# Mutations at the interface between a nanobody and a Thermodesulfobacteriota cytotoxin

The target is a cytotoxin from Thermodesulfobacteriota, or possibly one domain of it: MDSKRTKAFKSLFNNLPDNIKESARKQYKVFLENQSHPSLRRKQVGSTRNNRFKVYEVTICMGYRATYFRDEDVYVWFWIGTHDSFDKRY

The starting binder is a nanobody (VHH): QVQLVESGGGLVQAGGSLRLSCAASGSISSIDIVGWYRQAPGKQRELVAAILVLNVIIYADSVKGRFTLSRDNAKNTVYLQMNSLKPEDTAVYYCNVLSSQEYWGQGTQVTVSS

Co-folded model of the target and the binder:
């Protein structure tokens, strides 16, 4: 299993509160042990037109999620943040 | 200051088509992800389509085969061609850019009547 993090993911992660960083690290350990673990609440949120690449979302903690796309055994993490980040339009 | 400007929304009959545009005004240093999200009233934001790193283009399963995301780099603009529209596609559509930070447009309303 190869995991890679995009430049954007690294930047987003570095800007998280320390307690959320800690939660993300704990959830990544859970992910490595069992990608189907119930606490991950993993779901597919998209794919390429030919289904070659699939995009998944996992739960970090309340209000926080992370996403990756998968090509066979390569996992590319590209986003981490709040589930409601664009609801600022109130 | 960077602004994302969406256009192309409106009212359309089911089975119809719309093309959304998102143009960036200003300079964004490096873009990792650009795409479209949508939100219907009382629902959470959902991904519609995005261009990811390595030029991977992804779609939500609900729009795959009906929507096409494309980019015109000369115009610094991203397009979402929406065909075979359904009432379930009714939402505010937001342009999103992720670089060193995350940018959102103001949103454009798409309403699909039966």
């Amino acid at each position: 299993m190869d995991s890679k993090r995009t430049k954007a993911f690294k930047s987003l992660f570095n800007n998280l509160p320390d307690n959320i960083k800690e939660s993300a690290r704990k959830q990544y350990k859970v992910f490595l042990e069992n990608q189907s673990h119930p606490s991950l609440r993993r779901k597919q949120v998209g794919s390429t037109r030919n289904n070659r690449f699939k995009v998944y979302e996992v739960t970090i903690c309340m209000g926080y999620r992370a996403t990756y796309f998968r090509d066979e055994d390569v996992y590319v993490w590209f986003w981490i943040g709040t589930h409601d980040s664009f609801d600022k339009r109130y | 200051q960077v602004q994302l400007v969406e256009s192309g929304g409106g009212l359309v009959q089911a089975g119809g088509s719309l093309r959304l545009s998102c143009a960036a005004s200003g300079s964004i240093s490096s873009i990792d992800i650009v795409g479209w999200y949508r939100q219907a009233p009382g629902k959470q934001r959902e991904l519609v389509a995005a261009i990811l790193v390595l030029n991977v283009i992804i779609y939500a399963d609900s729009v795959k085969g009906r929507f096409t995301l494309s980019r015109d780099n000369a115009k610094n603009t991203v397009y979402l061609q929406m065909n075979s529209l359904k009432p379930e596609d009714t939402a505010v559509y937001y342009c999103n850019v992720l670089s060193s930070q995350e940018y959102w447009g103001q949103g454009t309303q798409v309403t699909v009547s039966s």

Residues are numbered sequentially along each chain, not by an antibody scheme. All structures and all statements about binding come from computation rather than measurement.

The site on the target combines a helical segment (K7, A8, S11, L12), strands bearing hydrophobic side chains (V45, V55, F69, F78, W79) and nearby loops (F53, F86). Target S47, T48, R49 and N51 form a polar stretch. In the starting model, the binder's CDR1 and CDR3 meet the helix and target F78 and W79, while CDR2 runs from the aromatic surface to the polar stretch. Each mutant is made from, and compared with, the best design so far, called the parent sequence.

## Mutant 1

Carrying L to Y at position 52 and V to L at position 53, the binder is predicted to be greatly impaired in binding relative to the parent sequence. Binder L52 lies against target F69 and F78, and binder V53 against target T6 and F69. The mutant cannot be placed reliably and is discarded. Both replacements are larger, so crowding is plausible, although neither is tested alone.

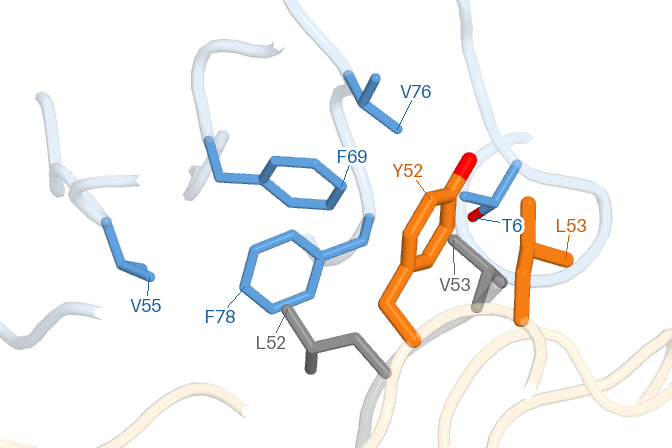
L to Y at position 52 and V to L at position 53 near target T6, F69 and F78, with old side chains gray, new ones orange and target residues blue. The close-ups each come from a single predicted structure, whose polar contacts are dashed; some don't hold up in repeat predictions, and the text doesn't count them.

## Mutant 2

Predicted binding after V to I at position 56 and Q to G at position 101 is stronger, and both mutations enter the parent sequence. Binder V56 contacts target F53, whereas I56, longer by one carbon, also reaches target F69. Binder Q101 has no stable partner, and G101 only grazes target S11. Fuller coverage of the aromatic surface may outweigh the packing that binder D32 and L98 lose on the helix, but the glycine could also contribute.

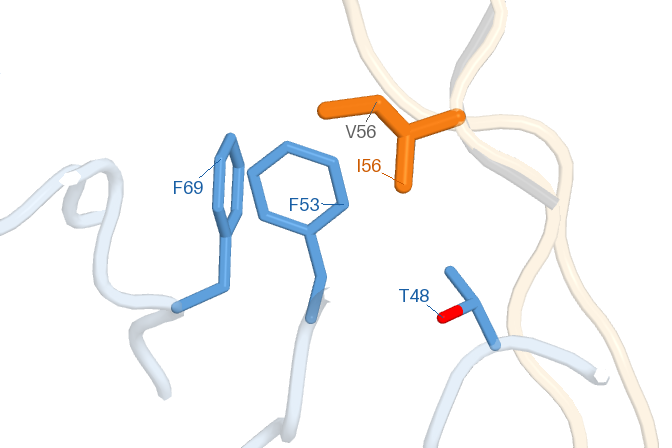
V to I at position 56, with target T48, F53 and F69.

## Mutant 3

The mutant with L to F at position 98 and E to Q at position 102 is expected to bind less strongly and is dropped. Binder L98 rests on target W79, while F98 instead meets target A8, S11 and L12. Binder E102 lies against target L12, but Q102 only brushes L12 and W79. Hydrogen bonds from binder R45 to target T82 and from binder S100 to target S11 also disappear, losses that the new helix contacts apparently do not offset.

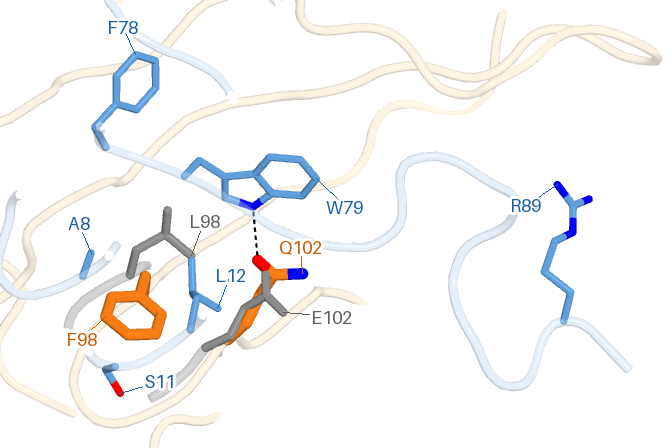
L to F at position 98 and E to Q at position 102, with target A8, S11, L12 and W79.

## Mutant 4

With S to K at position 100, the binder is impaired in modelled binding, so the parent sequence stands. The backbone of binder S100 hydrogen-bonds to target S11. The mutant docks differently, leaving K100 in marginal contact with target R52. A long, charged side chain may fit poorly beside the helix.

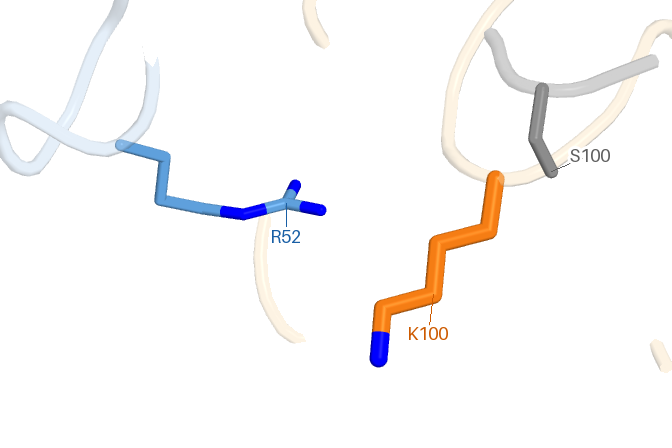
S to K at position 100 near target R52, with the old binder laid onto the new pose.

## Mutant 5

After I to V at position 31, Y to S at position 59 and L to I at position 98, computed binding is far weaker, and none is kept. In the parent sequence, binder I31 skims target K7, binder Y59 forms a main-chain hydrogen bond with target S47, and binder L98 contacts target W79. No dependable complex emerges for the mutant, so its contacts cannot identify the cause.

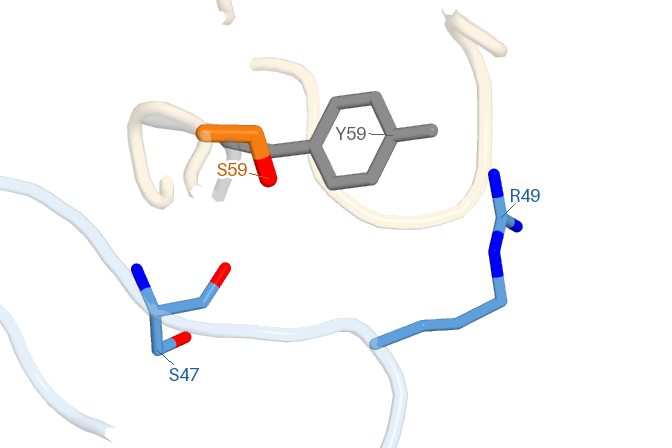
Y to S at position 59 near target S47 and R49, with the mutant laid onto the earlier pose.

## Mutant 6

The mutant combining I to L at position 31, Y to H at position 59 and S to H at position 99 is predicted to bind far less strongly and is set aside. Binder I31 and S99 touch the target helix only lightly, and binder Y59 bonds to the backbone of target S47. Placement is again uncertain. Mutants 5 and 6 both replace I31 and Y59, which suggests, without proving, that one or both matter.

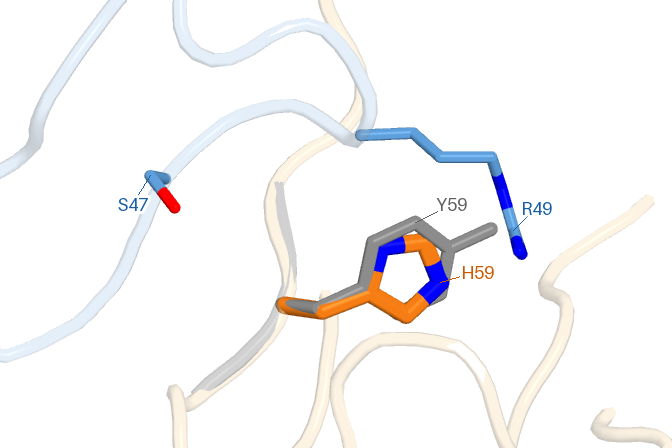
Y to H at position 59 near target S47 and R49, with the mutant laid onto the earlier pose.

## Mutant 7

Carrying I to V at position 33, the binder is improved in predicted binding and becomes the parent sequence. Both side chains contact target F78. The neighbouring binder residue D32 gains packing with target T6 and hydrogen bonds to T6 and the K7 backbone, while binder E102 leaves target L12. The smaller valine may let CDR1 settle closer to the start of the helix.

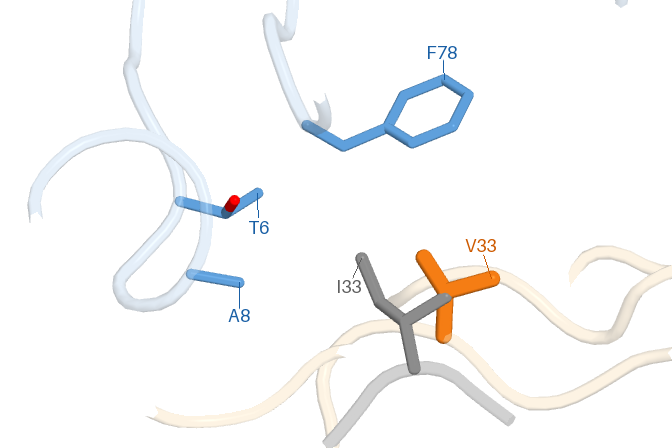
I to V at position 33, with target T6, A8 and F78.

## Mutant 8

Modelled binding after I to L at position 56, S to T at position 100 and E to W at position 102 is much weaker, and the mutant is dropped. Binder L56 and T100 retain their predecessors' contacts. Binder W102 trades the glutamate's hydrogen bond to target W79 for packing against target L12, W79 and R89. Binder L98 shifts from target F78 toward A8, and binder D32 and L47 lose packing with target T6 and V45, respectively. The bulky indole may displace the interface, but its effect is not isolated.

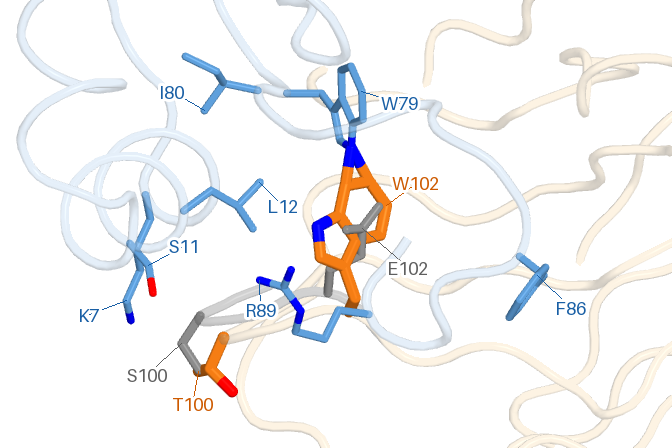
E to W at position 102 and S to T at position 100, with target S11, L12, W79 and R89.

## Mutant 9

The mutant with V to M at position 34 is expected to bind about as strongly as the parent sequence, which is retained. Neither side chain makes a lasting contact with the target, which probably explains the tolerance.

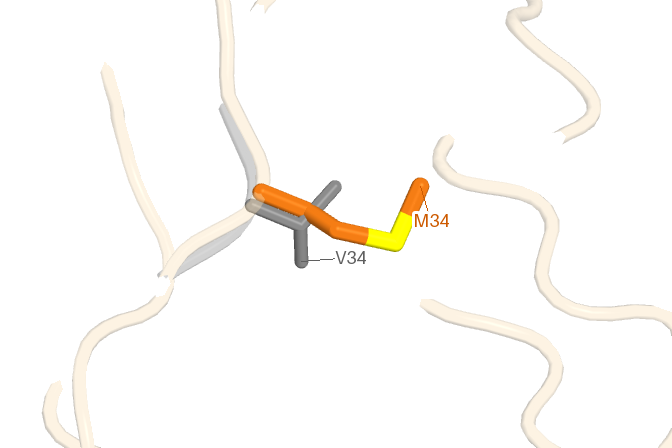
V to M at position 34, with no target residue close enough to draw.

## Mutant 10

With I to F at position 56, I to Q at position 57 and E to Q at position 102, the binder is greatly impaired in computed binding and is not kept. Binder F56 still meets target F53 and F69, binder Q57 remains at the fringe of the polar stretch, and binder Q102 preserves the hydrogen bond to target W79. Binder L47 loses target V45, but these modest differences do not explain so large a decline.

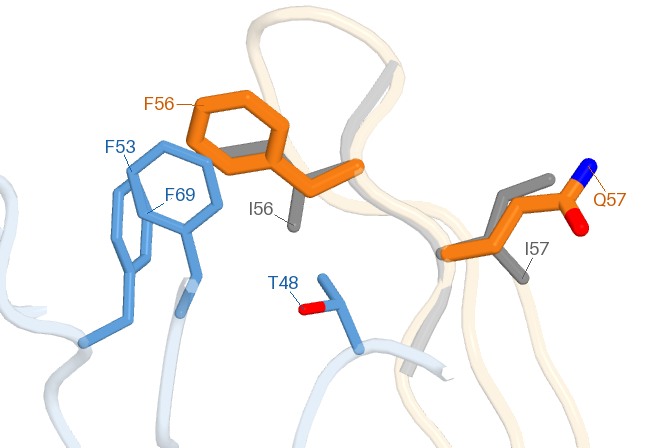
I to F at position 56 and I to Q at position 57, with target T48, F53 and F69.

## Mutant 11

Predicted binding after D to P at position 32, Y to G at position 59 and S to V at position 99 is far weaker, so the parent sequence stays. Binder D32 hydrogen-bonds to target T6 and the backbone of K7 and A8, while the backbones of binder Y59 and S99 pair with target S47 and A8. The mutant adopts another orientation, with P32 against target T48, F53 and F69, G59 bonded to target S85, and V99 grazing target F69 and V76. Proline cannot reproduce the aspartate's polar contacts, which may contribute to this rearrangement.

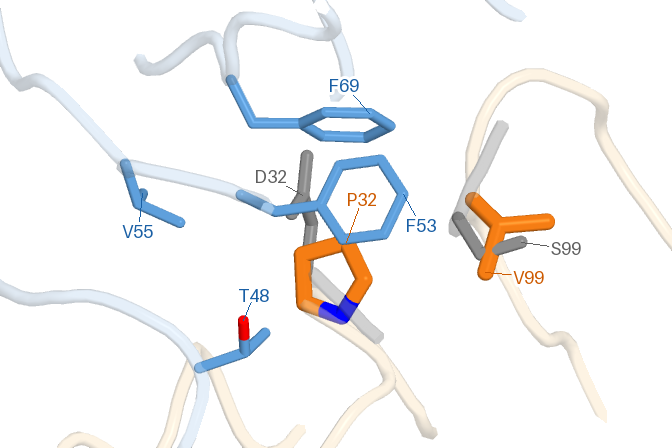
D to P at position 32 and S to V at position 99 near target T48, F53 and F69, with the old binder laid onto the new pose.

## Mutant 12

The mutant with V to I at position 33 and V to M at position 34 is predicted to bind less strongly and is discarded. Binder I33 still contacts target F78 and M34 has no steady partner, but binder L47 loses target V45. Read with mutants 7 and 9, this points to the restored isoleucine as the likely cause.

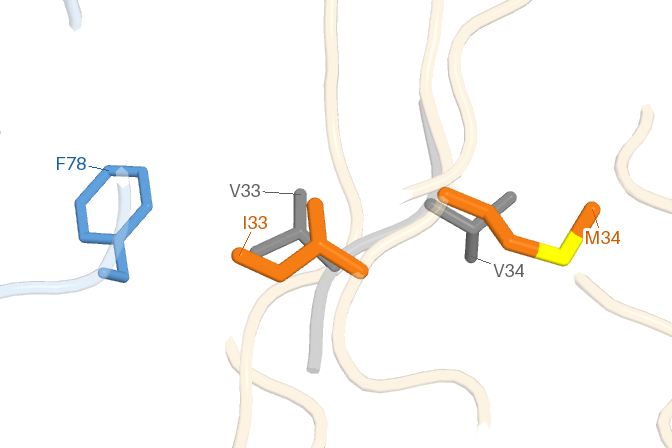
V to I at position 33 and V to M at position 34, with target F78.

## Mutant 13

Carrying S to M at position 99, the binder is essentially unchanged in modelled binding, and the parent sequence keeps serine. Both residues hydrogen-bond to target A8 through main-chain atoms, an interaction that needs no serine hydroxyl.

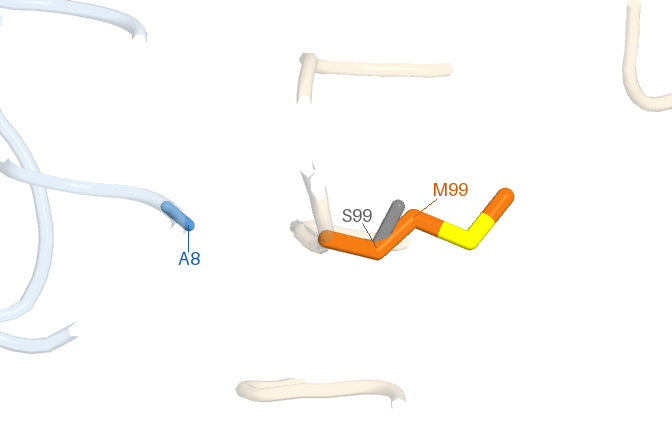
S to M at position 99, with target A8.

## Mutant 14

Computed binding after I to M at position 56 is weaker, so isoleucine stays. Binder M56 also reaches target F53 and F69, but the contact between binder L47 and target V45 is lost. The stiffer, beta-branched isoleucine may seat better on these rings, consistent with the leucine and phenylalanine results in mutants 8 and 10.

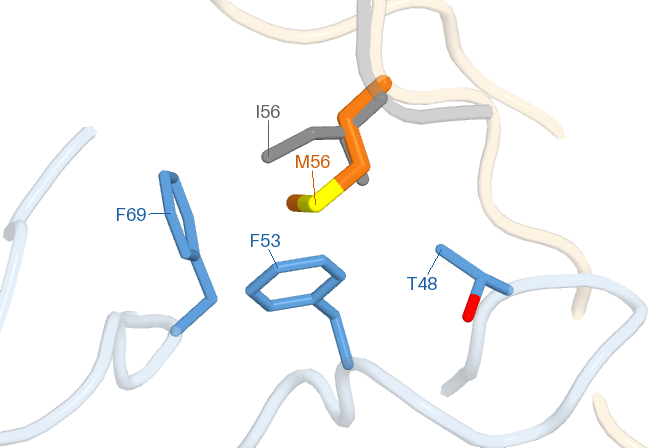
I to M at position 56, with target T48, F53 and F69.

## Mutant 15

The mutant with L to I at position 98 is expected to bind less strongly and is not carried forward. Binder L98 spans target F78 and W79, whereas I98 keeps W79 but exchanges F78 for A8 and L12. Binder D61 gains a hydrogen bond to target S47, and binder D32 loses packing with target T6. As in mutant 3, helix contact from position 98 seems a poor substitute for aromatic contact.

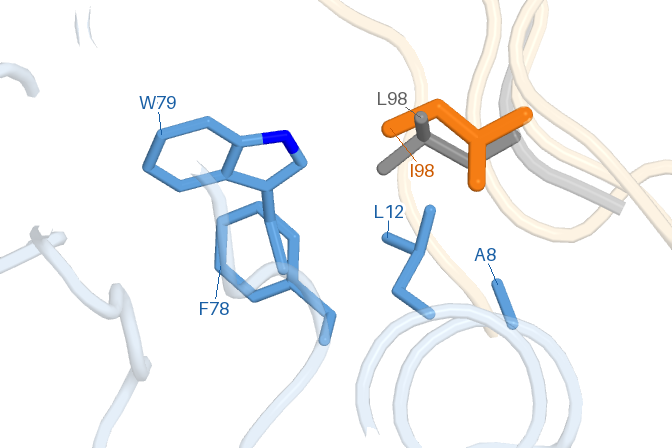
L to I at position 98, with target A8, L12, F78 and W79.

## Mutant 16

With V to M at position 34, L to R at position 54 and N to G at position 55, the binder is improved in predicted binding, and all three are kept. Binder L54 scarcely reaches target D71, whereas R54 forms a salt bridge with it. Positions 34 and 55 make no stable target contact before or after, and binder D32 loses packing with target T6. Charge pairing is the likeliest source of the gain, although glycine could also help by easing the CDR2 turn.

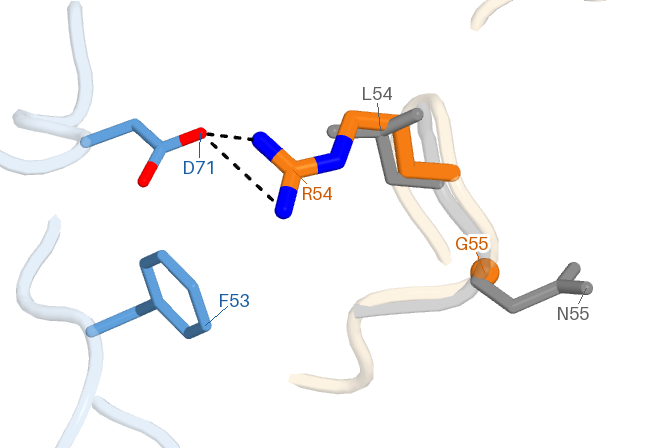
L to R at position 54 and N to G at position 55, with target F53 and D71.

## Final design and target preferences

Mutant 16 is the best design overall: QVQLVESGGGLVQAGGSLRLSCAASGSISSIDVMGWYRQAPGKQRELVAAILVRGIIIYADSVKGRFTLSRDNAKNTVYLQMNSLKPEDTAVYYCNVLSSGEYWGQGTQVTVSS

It differs from the start by V33, M34, R54, G55, I56 and G101. Its predicted binding is far stronger, with moderate confidence in the modelled interface.

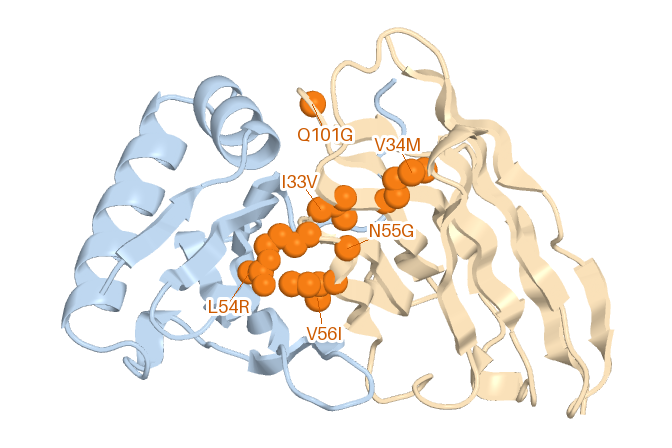
The final complex, with the target pale blue, the binder pale orange and the side chains that differ from the start as orange spheres.

The predictions favor closely fitted aliphatic side chains on the target's aromatic surface: binder V33 on target F78, L52 on F69 and F78, V53 on F69, I56 on F53 and F69, and L98 on F78 and W79. Around this core they favor polar partners, with binder D32 at target T6 to A8, E102 at W79 and probably R54 at D71. Binder Y59, K64 and T68 hold the polar stretch, and the S100 backbone holds target S11. Binder framework residues Q39, Q44 and L47 meet target F86, H83 and V45, respectively.

Binder positions 34 and 99 tolerate methionine. The predictions disfavor isoleucine at 33 or 98, methionine at 56 and lysine at 100. On the less direct evidence of combined mutations, they also disfavor enlarging 52 and 53 together or replacing D32, Y59 or E102.